Scientist: Our target is a phage tail assembly chaperone from Gammaproteobacteria, or possibly one domain of it: MDNITLPTPTTEEIQLMAWTRIRTKRDALMAATDWTQIADSPLSAEKKAEFAQYRQALRDLPQSTANPDDIAWPLKPE

The starting binder is a nanobody: QVQLVESGGGVVQPGRSLRLSCAASGFFIRFFGMGWYRQAPGKQRELVASINSNGGSTYYADSVKGRFTISRDNSKNTMYLQMNSLKPEDTAVYYCAKLIGSSPYGKPDVWGQGTQVTVSS

Backbone model:
């Protein structure tokens, strides 16, 4: 009877998986808000600026910390 | 135009309190981490406290833990630093900063002009 040891991820693999999840969520939130930035969007200029700033905070998430556990997701406007 | 303006500095005796305010214009602070830095004469600017975009996570330098409290009121586009039990070594120009991203650990990219805090007997 063979005992198969389940592989445990290394610290490096855990961190890679965490950053992959973060980038995937960030990209989905960016895609979900692309409509707010097109020229004929129905949003007011103020609301469009709110979404632009939200999207900037999303773009900056990987640069804002070296530790994925410290990511703070900005609240989507509306 | 993006701007940060600090207020509330002054000269106080050791053991007293001050509250600093940082009013932002030209952007919405609710999307970004914010921080308080200080610079004493002849020293490099150092991070004192920072706060994430919704106030749910904070950082404090060891030298100020338990004495200083960072907070924000996003509806007023304003951040605060409550400084209790002030010591002479807290004497510095205090600057507020907008951080990149929503984390308290982002790099600063917009600075205020600073407000002087002097703790002297």

How does it sit on the target?

Colleague: It has no reliable placement, so we cannot say what any of its residues touches. All structures and changes in binding here come from computation, not experiment. Residues are numbered sequentially along each chain, without an antibody scheme.

Scientist: What happens with Phe31→Leu, in the binder's CDR1 loop?

Colleague: It is a poorer predicted binder than the start. Leucine stays hydrophobic but gives up the flat aromatic ring. The placement is still uncertain, so no particular contact explains the loss.

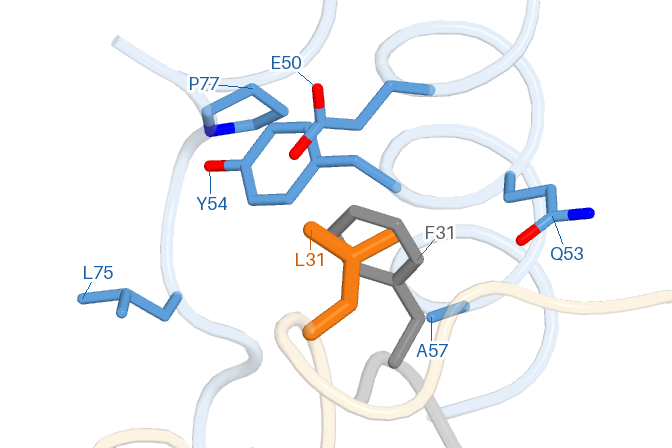
Phe31→Leu is shown with the old side chain gray, the new one orange, and target residues, including Gln53, Tyr54 and Pro77, blue. Only one of the repeated predictions is pictured each time, with dashes for its possible hydrogen bonds; the text counts only contacts that most of the models share.

Scientist: And Phe31→Arg, at the same position?

Colleague: That is predicted to impair binding. A flexible, positively charged chain replaces the ring, and no dependable pose emerges. Taken with leucine, it suggests the ring may be useful.

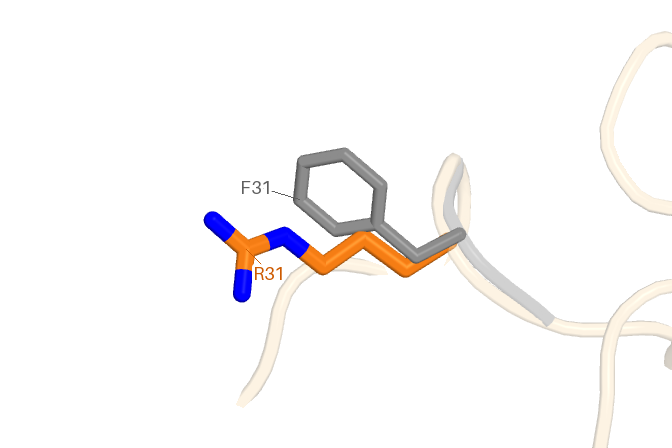
Phe31→Arg is shown with the old binder laid onto the new pose and no target residue near enough to draw.

Scientist: What about its CDR1 neighbour, with Phe32→Tyr?

Colleague: The design underperforms in silico. Tyrosine adds only a hydroxyl, which can be costly to bury without a partner, but its surroundings here are too uncertain to tell.

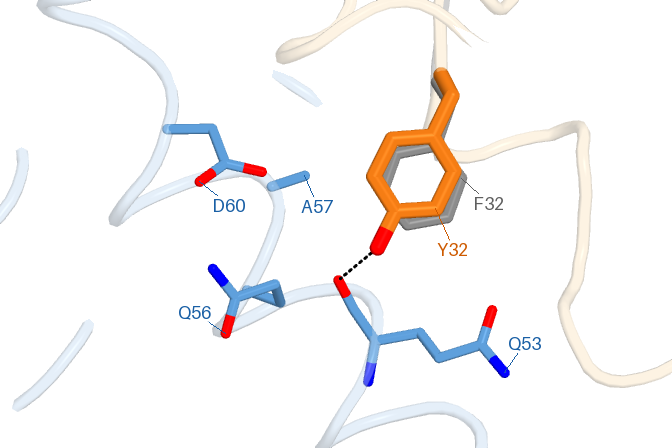
Phe32→Tyr appears with target Gln53, Gln56, Ala57 and Asp60.

Scientist: In CDR3, how does Ser103→Ile + Gly106→Asn fare?

Colleague: The pair is predicted to be damaging, and the nanobody remains unplaced. Both substitutions add bulk, and losing glycine restricts the backbone. Either could be responsible.

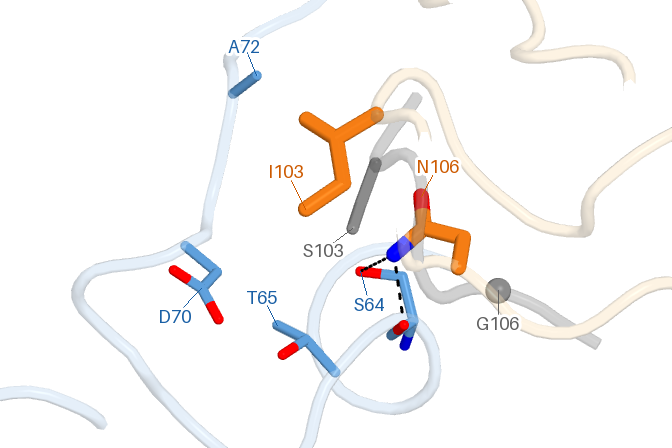
Ser103→Ile + Gly106→Asn is drawn with target Ser64, Thr65, Asp70 and Ala72.

Scientist: What of Phe32→Met + Asn52→Arg, spanning CDR1 and CDR2?

Colleague: This gives a poorer predicted binder. It removes a ring and adds a long, charged side chain, but there are no trustworthy contacts to explain the result.

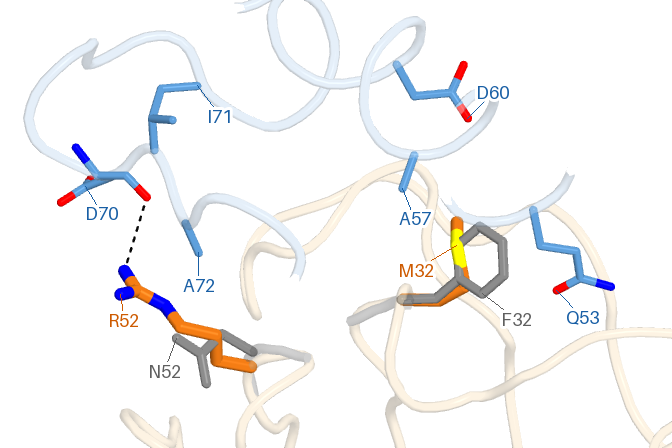
Phe32→Met + Asn52→Arg is shown with target residues including Gln53, Ala57, Asp70 and Ala72.

Scientist: And Gly26→Ser + Gly106→Ser, in CDR1 and CDR3?

Colleague: Together they are predicted to impair binding, with the pose still unresolved. Glycine allows backbone angles that serine disfavors, so one or both loops may lose a useful shape.

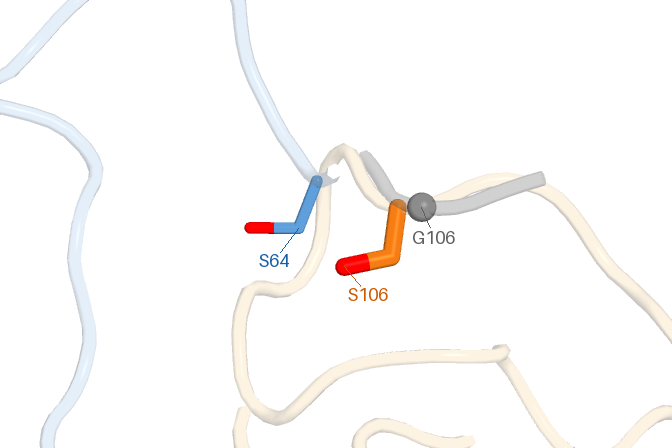
Gly106→Ser, one substitution of the pair, appears with target Ser64.

Scientist: What does Gly106→Ser do alone?

Colleague: It also underperforms the start in silico. No contacts can be assigned, but this isolates position 106, where even a small side chain seems unwelcome.

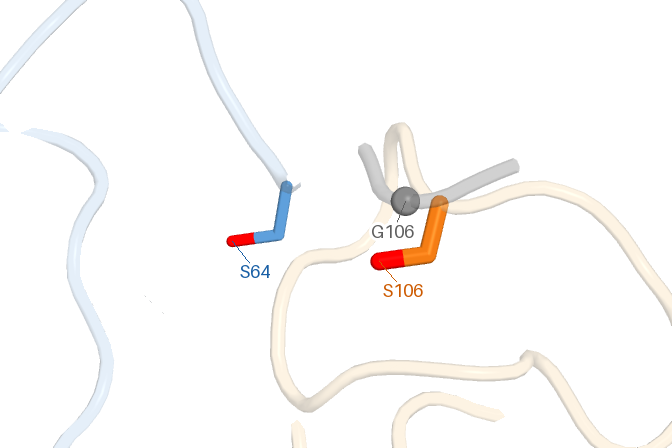
Gly106→Ser is drawn with target Ser64.

Scientist: How about Tyr105→Arg, next door in CDR3?

Colleague: That is predicted to be damaging. It exchanges a large aromatic side chain for a large charged one. Without a settled pose, the cause stays open.

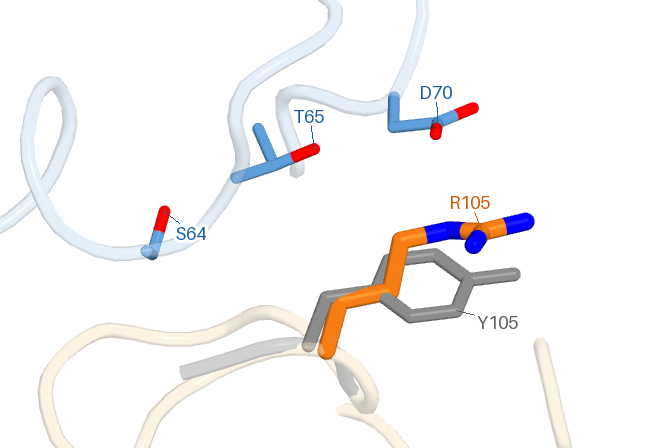
Tyr105→Arg is shown with target Ser64, Thr65 and Asp70.

Scientist: Staying in CDR3, what about Ile100→Trp + Pro104→Ser?

Colleague: It is a poorer predicted binder. Tryptophan adds considerable bulk, while serine releases proline's constraint on the backbone. The placement remains doubtful, and the two effects cannot be separated.

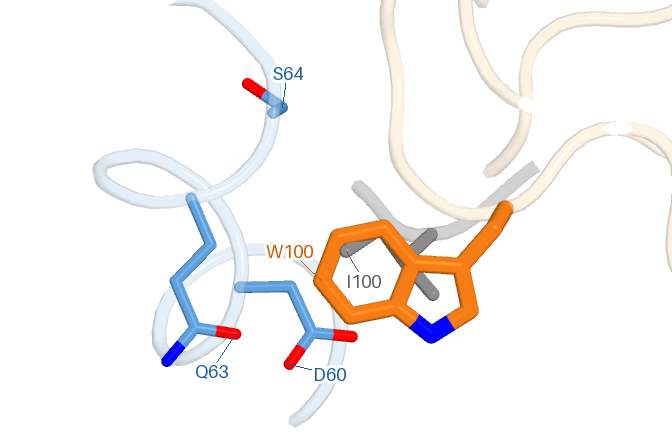
Ile100→Trp, one substitution of the pair, appears with target Asp60, Gln63 and Ser64.

Scientist: Back in CDR1, what comes of Phe28→Asn?

Colleague: The design underperforms in silico. A short polar amide offers less surface for packing than a phenyl ring, though there is no firm pose to support that explanation.

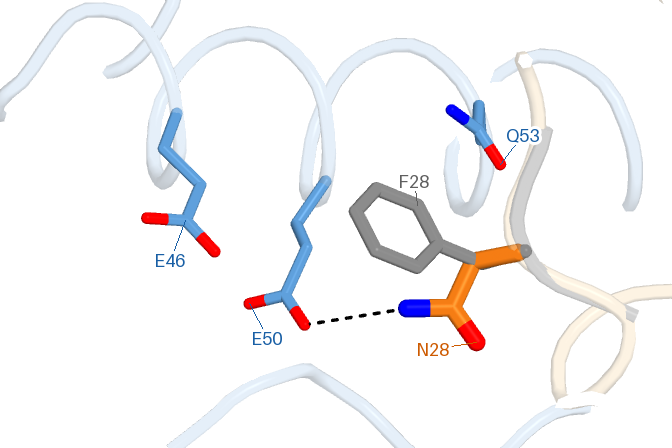
Phe28→Asn is drawn with target Glu46, Glu50 and Gln53.

Scientist: And Phe27→Leu + Ser103→Lys, in CDR1 and CDR3?

Colleague: The smaller hydrophobe and the added charge are predicted to be tolerated together. They bring no clear gain or definite placement, so the start remains the incumbent, our best design so far.

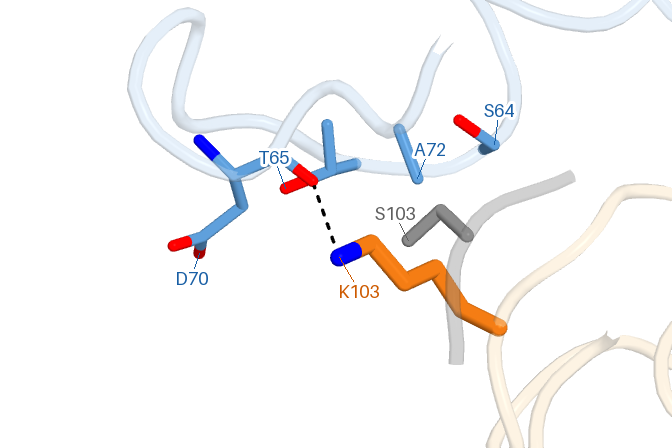
Ser103→Lys, one substitution of the pair, is shown with target Ser64, Thr65, Asp70 and Ala72.

Scientist: In the same two loops, what does Arg30→Lys + Tyr105→Gly do?

Colleague: Neither old residue has an assignable contact. The design outperforms the start in silico and becomes the incumbent, with both substitutions carried forward. It now has a defined pose: Lys30 lies against Glu50 on a target helix and forms a salt bridge with it, while Gly105 grazes target Ser64. Lysine may place its charge well, and glycine may let CDR3 approach more closely, but neither can take the credit alone.

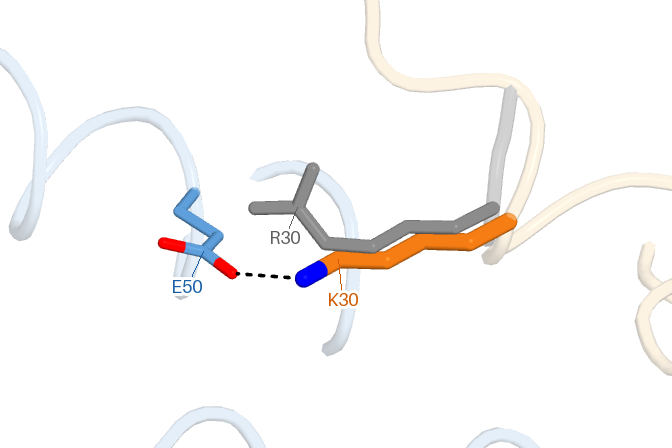
Arg30→Lys, one substitution of the pair, appears with target Glu50.

Scientist: On that incumbent, what about Pro104→Leu in CDR3?

Colleague: Pro104 makes no consistent contact with the target. Replacing it gives a far better predicted binder, and Leu104 is carried forward in the new incumbent. The leucine itself only brushes target Ser64, but its neighbours gain contacts. Binder Ser102 shifts its packing from target Ala72 to Pro74, binder Ser103 gains a hydrogen bond to the backbone of target Ala72, and binder Gly105 bonds backbone to backbone with target Ser64. Removing proline's constraint probably lets the loop fit more closely. Serine here belonged to a poorer design, but it came with Ile100→Trp on the starting sequence, so we cannot tell whether leucine specifically is needed.

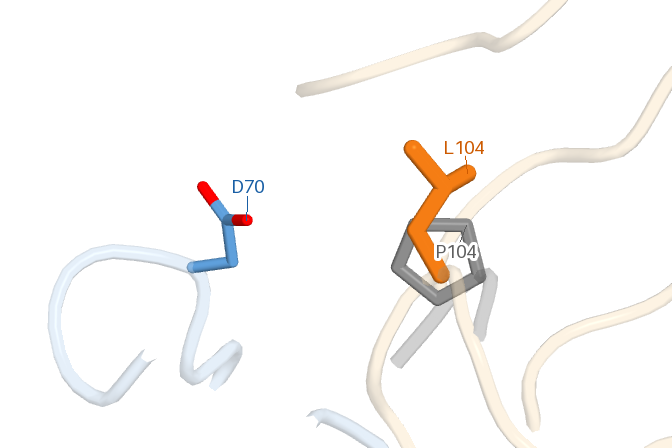
Pro104→Leu is drawn with target Asp70.

Scientist: How does Ile100→Phe + Gly101→Glu fare, earlier in CDR3?

Colleague: Ile100 rests against target Asp60, and Gly101 lightly touches target Ala57, Asp60 and Ser64, all helical residues. The pair is predicted to impair binding severely, and the defined pose is lost. Glutamate may crowd that surface and repel the aspartate, or the rigid phenyl ring may fit badly.

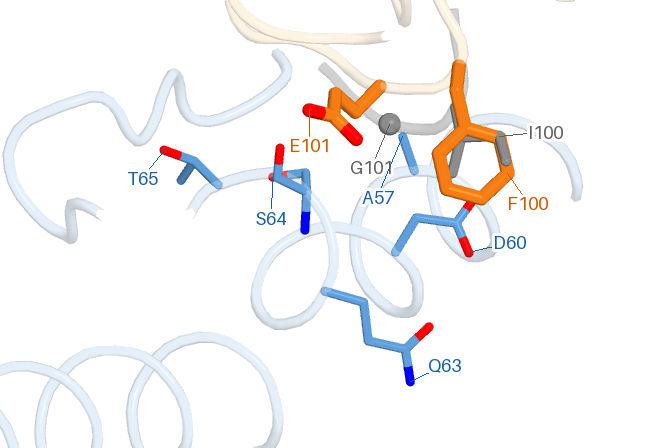
Ile100→Phe + Gly101→Glu is shown with target residues including Ala57, Asp60 and Ser64.

Scientist: What about Phe32→Trp in CDR1?

Colleague: Phe32 sits against target Gln53 and Ala57. Tryptophan is predicted to be tolerated, without displacing the incumbent. It keeps both contacts and reaches target Gln56, while binder Ser103 gains a hydrogen bond to the backbone of target Asp70. There seems to be room for a larger ring, although the extra contacts bring no clear benefit. Tyrosine underperformed on the starting sequence, so we cannot assume any aromatic will do.

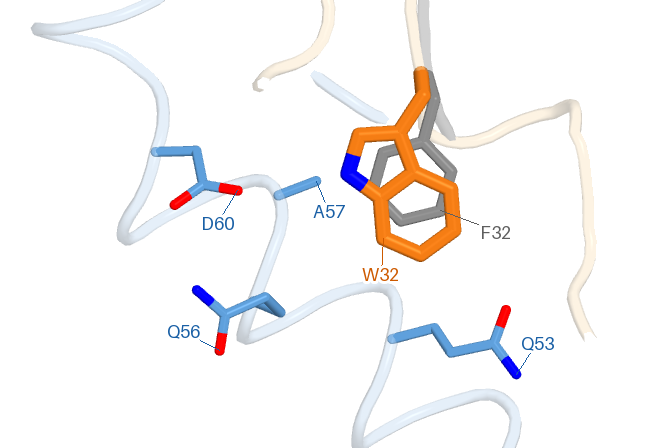
Phe32→Trp appears with target Gln53, Gln56, Ala57 and Asp60.

Scientist: And Ser103→Gln + Gly106→Thr in CDR3?

Colleague: Ser103 nestles against target Ser64 and Thr65, hydrogen bonding to that serine and to the backbone of target Ala72. Gly106 shares a backbone hydrogen bond with target Ser64. The design underperforms the incumbent by a wide margin in silico and has no reliable placement. Glutamine may be too long for serine's bonds, and branched threonine may distort the turn. Position 106 is a plausible culprit, since serine alone was unfavorable there while a pair containing Lys103 was tolerated, but this design does not isolate it.

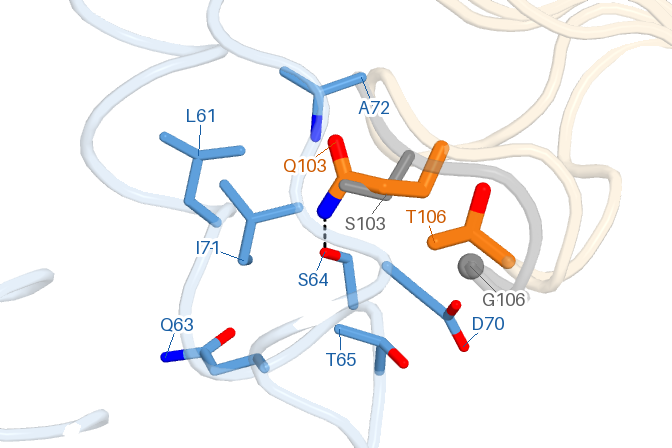
Ser103→Gln + Gly106→Thr is drawn with target residues including Ser64, Thr65, Asp70 and Ala72.

Scientist: What does Phe28→Gln do in CDR1?

Colleague: Phe28 leans on target Glu50 and Gln53, and its backbone hydrogen bonds to the latter. Predicted binding is essentially unchanged, so the incumbent stays. Gln28 loses the packing against target Gln53 but keeps the other two interactions, suggesting that the ring is dispensable here. Asparagine's poorer showing could reflect its shorter reach or the different sequence around it.

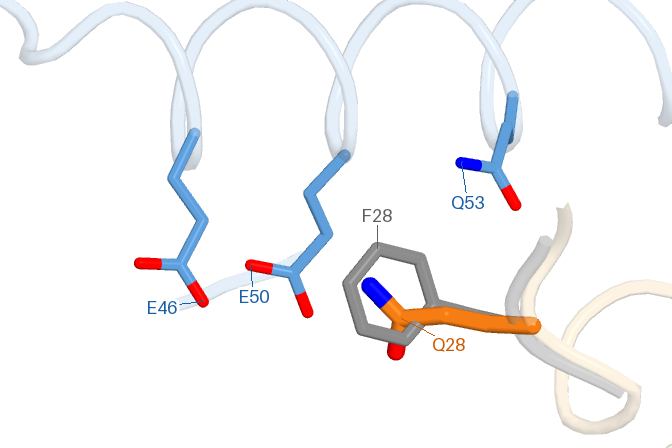
Phe28→Gln is shown with target Glu46, Glu50 and Gln53.

Scientist: And Phe31→Ile, in the same loop?

Colleague: Phe31 fits among target Glu50, Gln53 and Tyr54 on the helix and Pro77 in a loop. The substitution is predicted to be highly damaging. Ile31 still meets target Gln53 and Tyr54 but loses Glu50 and Pro77, and a new contact between binder Phe28 and target Glu46 does not compensate. The broad ring probably bridges helix and loop, which would also fit the results for leucine and arginine.

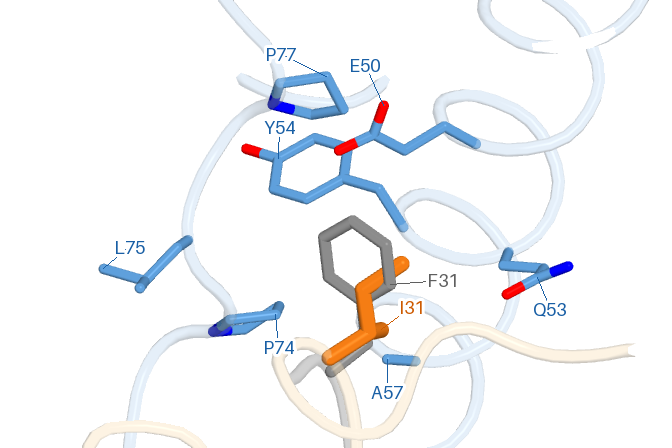
Phe31→Ile appears with target residues including Glu50, Gln53, Tyr54 and Pro77.

Scientist: Which design is best overall?

Colleague: The one carrying Arg30→Lys + Pro104→Leu + Tyr105→Gly. It is a far better predicted binder than the start, with a confidently modelled interface. Its sequence is: QVQLVESGGGVVQPGRSLRLSCAASGFFIKFFGMGWYRQAPGKQRELVASINSNGGSTYYADSVKGRFTISRDNSKNTMYLQMNSLKPEDTAVYYCAKLIGSSLGGKPDVWGQGTQVTVSS

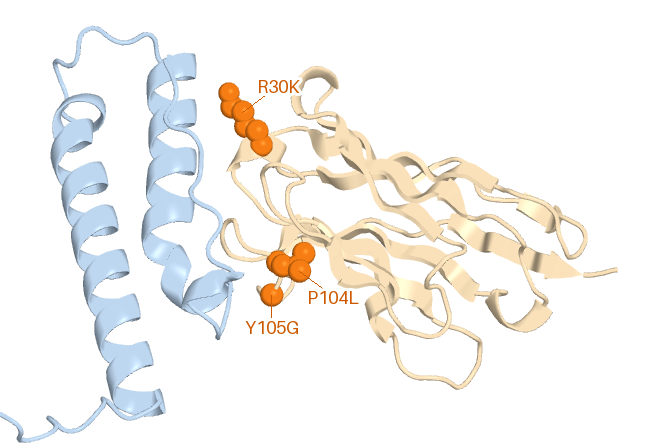
The whole final complex is shown with the target pale blue, the binder pale orange, and side chains that differ from the start as orange spheres.

Scientist: So what does this target want from a binder?

Colleague: The predictions favor two patches of contact. In the first, CDR1 covers the target helix from Glu50 to Ala57. Binder position 31 is best as phenylalanine, position 32 takes phenylalanine or tryptophan, and position 28 accepts phenylalanine or glutamine. Lys30 supplies a positive charge opposite target Glu50, though its benefit is seen only together with Gly105.

In the second, CDR3 meets target Ser64 and the target loop around Ala72 and Pro74. Here the predictions favor small residues and backbone hydrogen bonds: serines at binder positions 102 and 103, glycines at 105 and 106, and leucine in place of proline at 104. Alongside them, binder Ile100 rests on target Asp60, and binder Asn52 on target Ala72.

The predictions argue against losing the ring at binder position 31, adding a side chain at 106, or combining bulk at 100 with a negative charge at 101. Extra contacts alone need not improve predicted binding, while a residue that hardly meets the target can matter greatly, apparently by positioning its neighbours.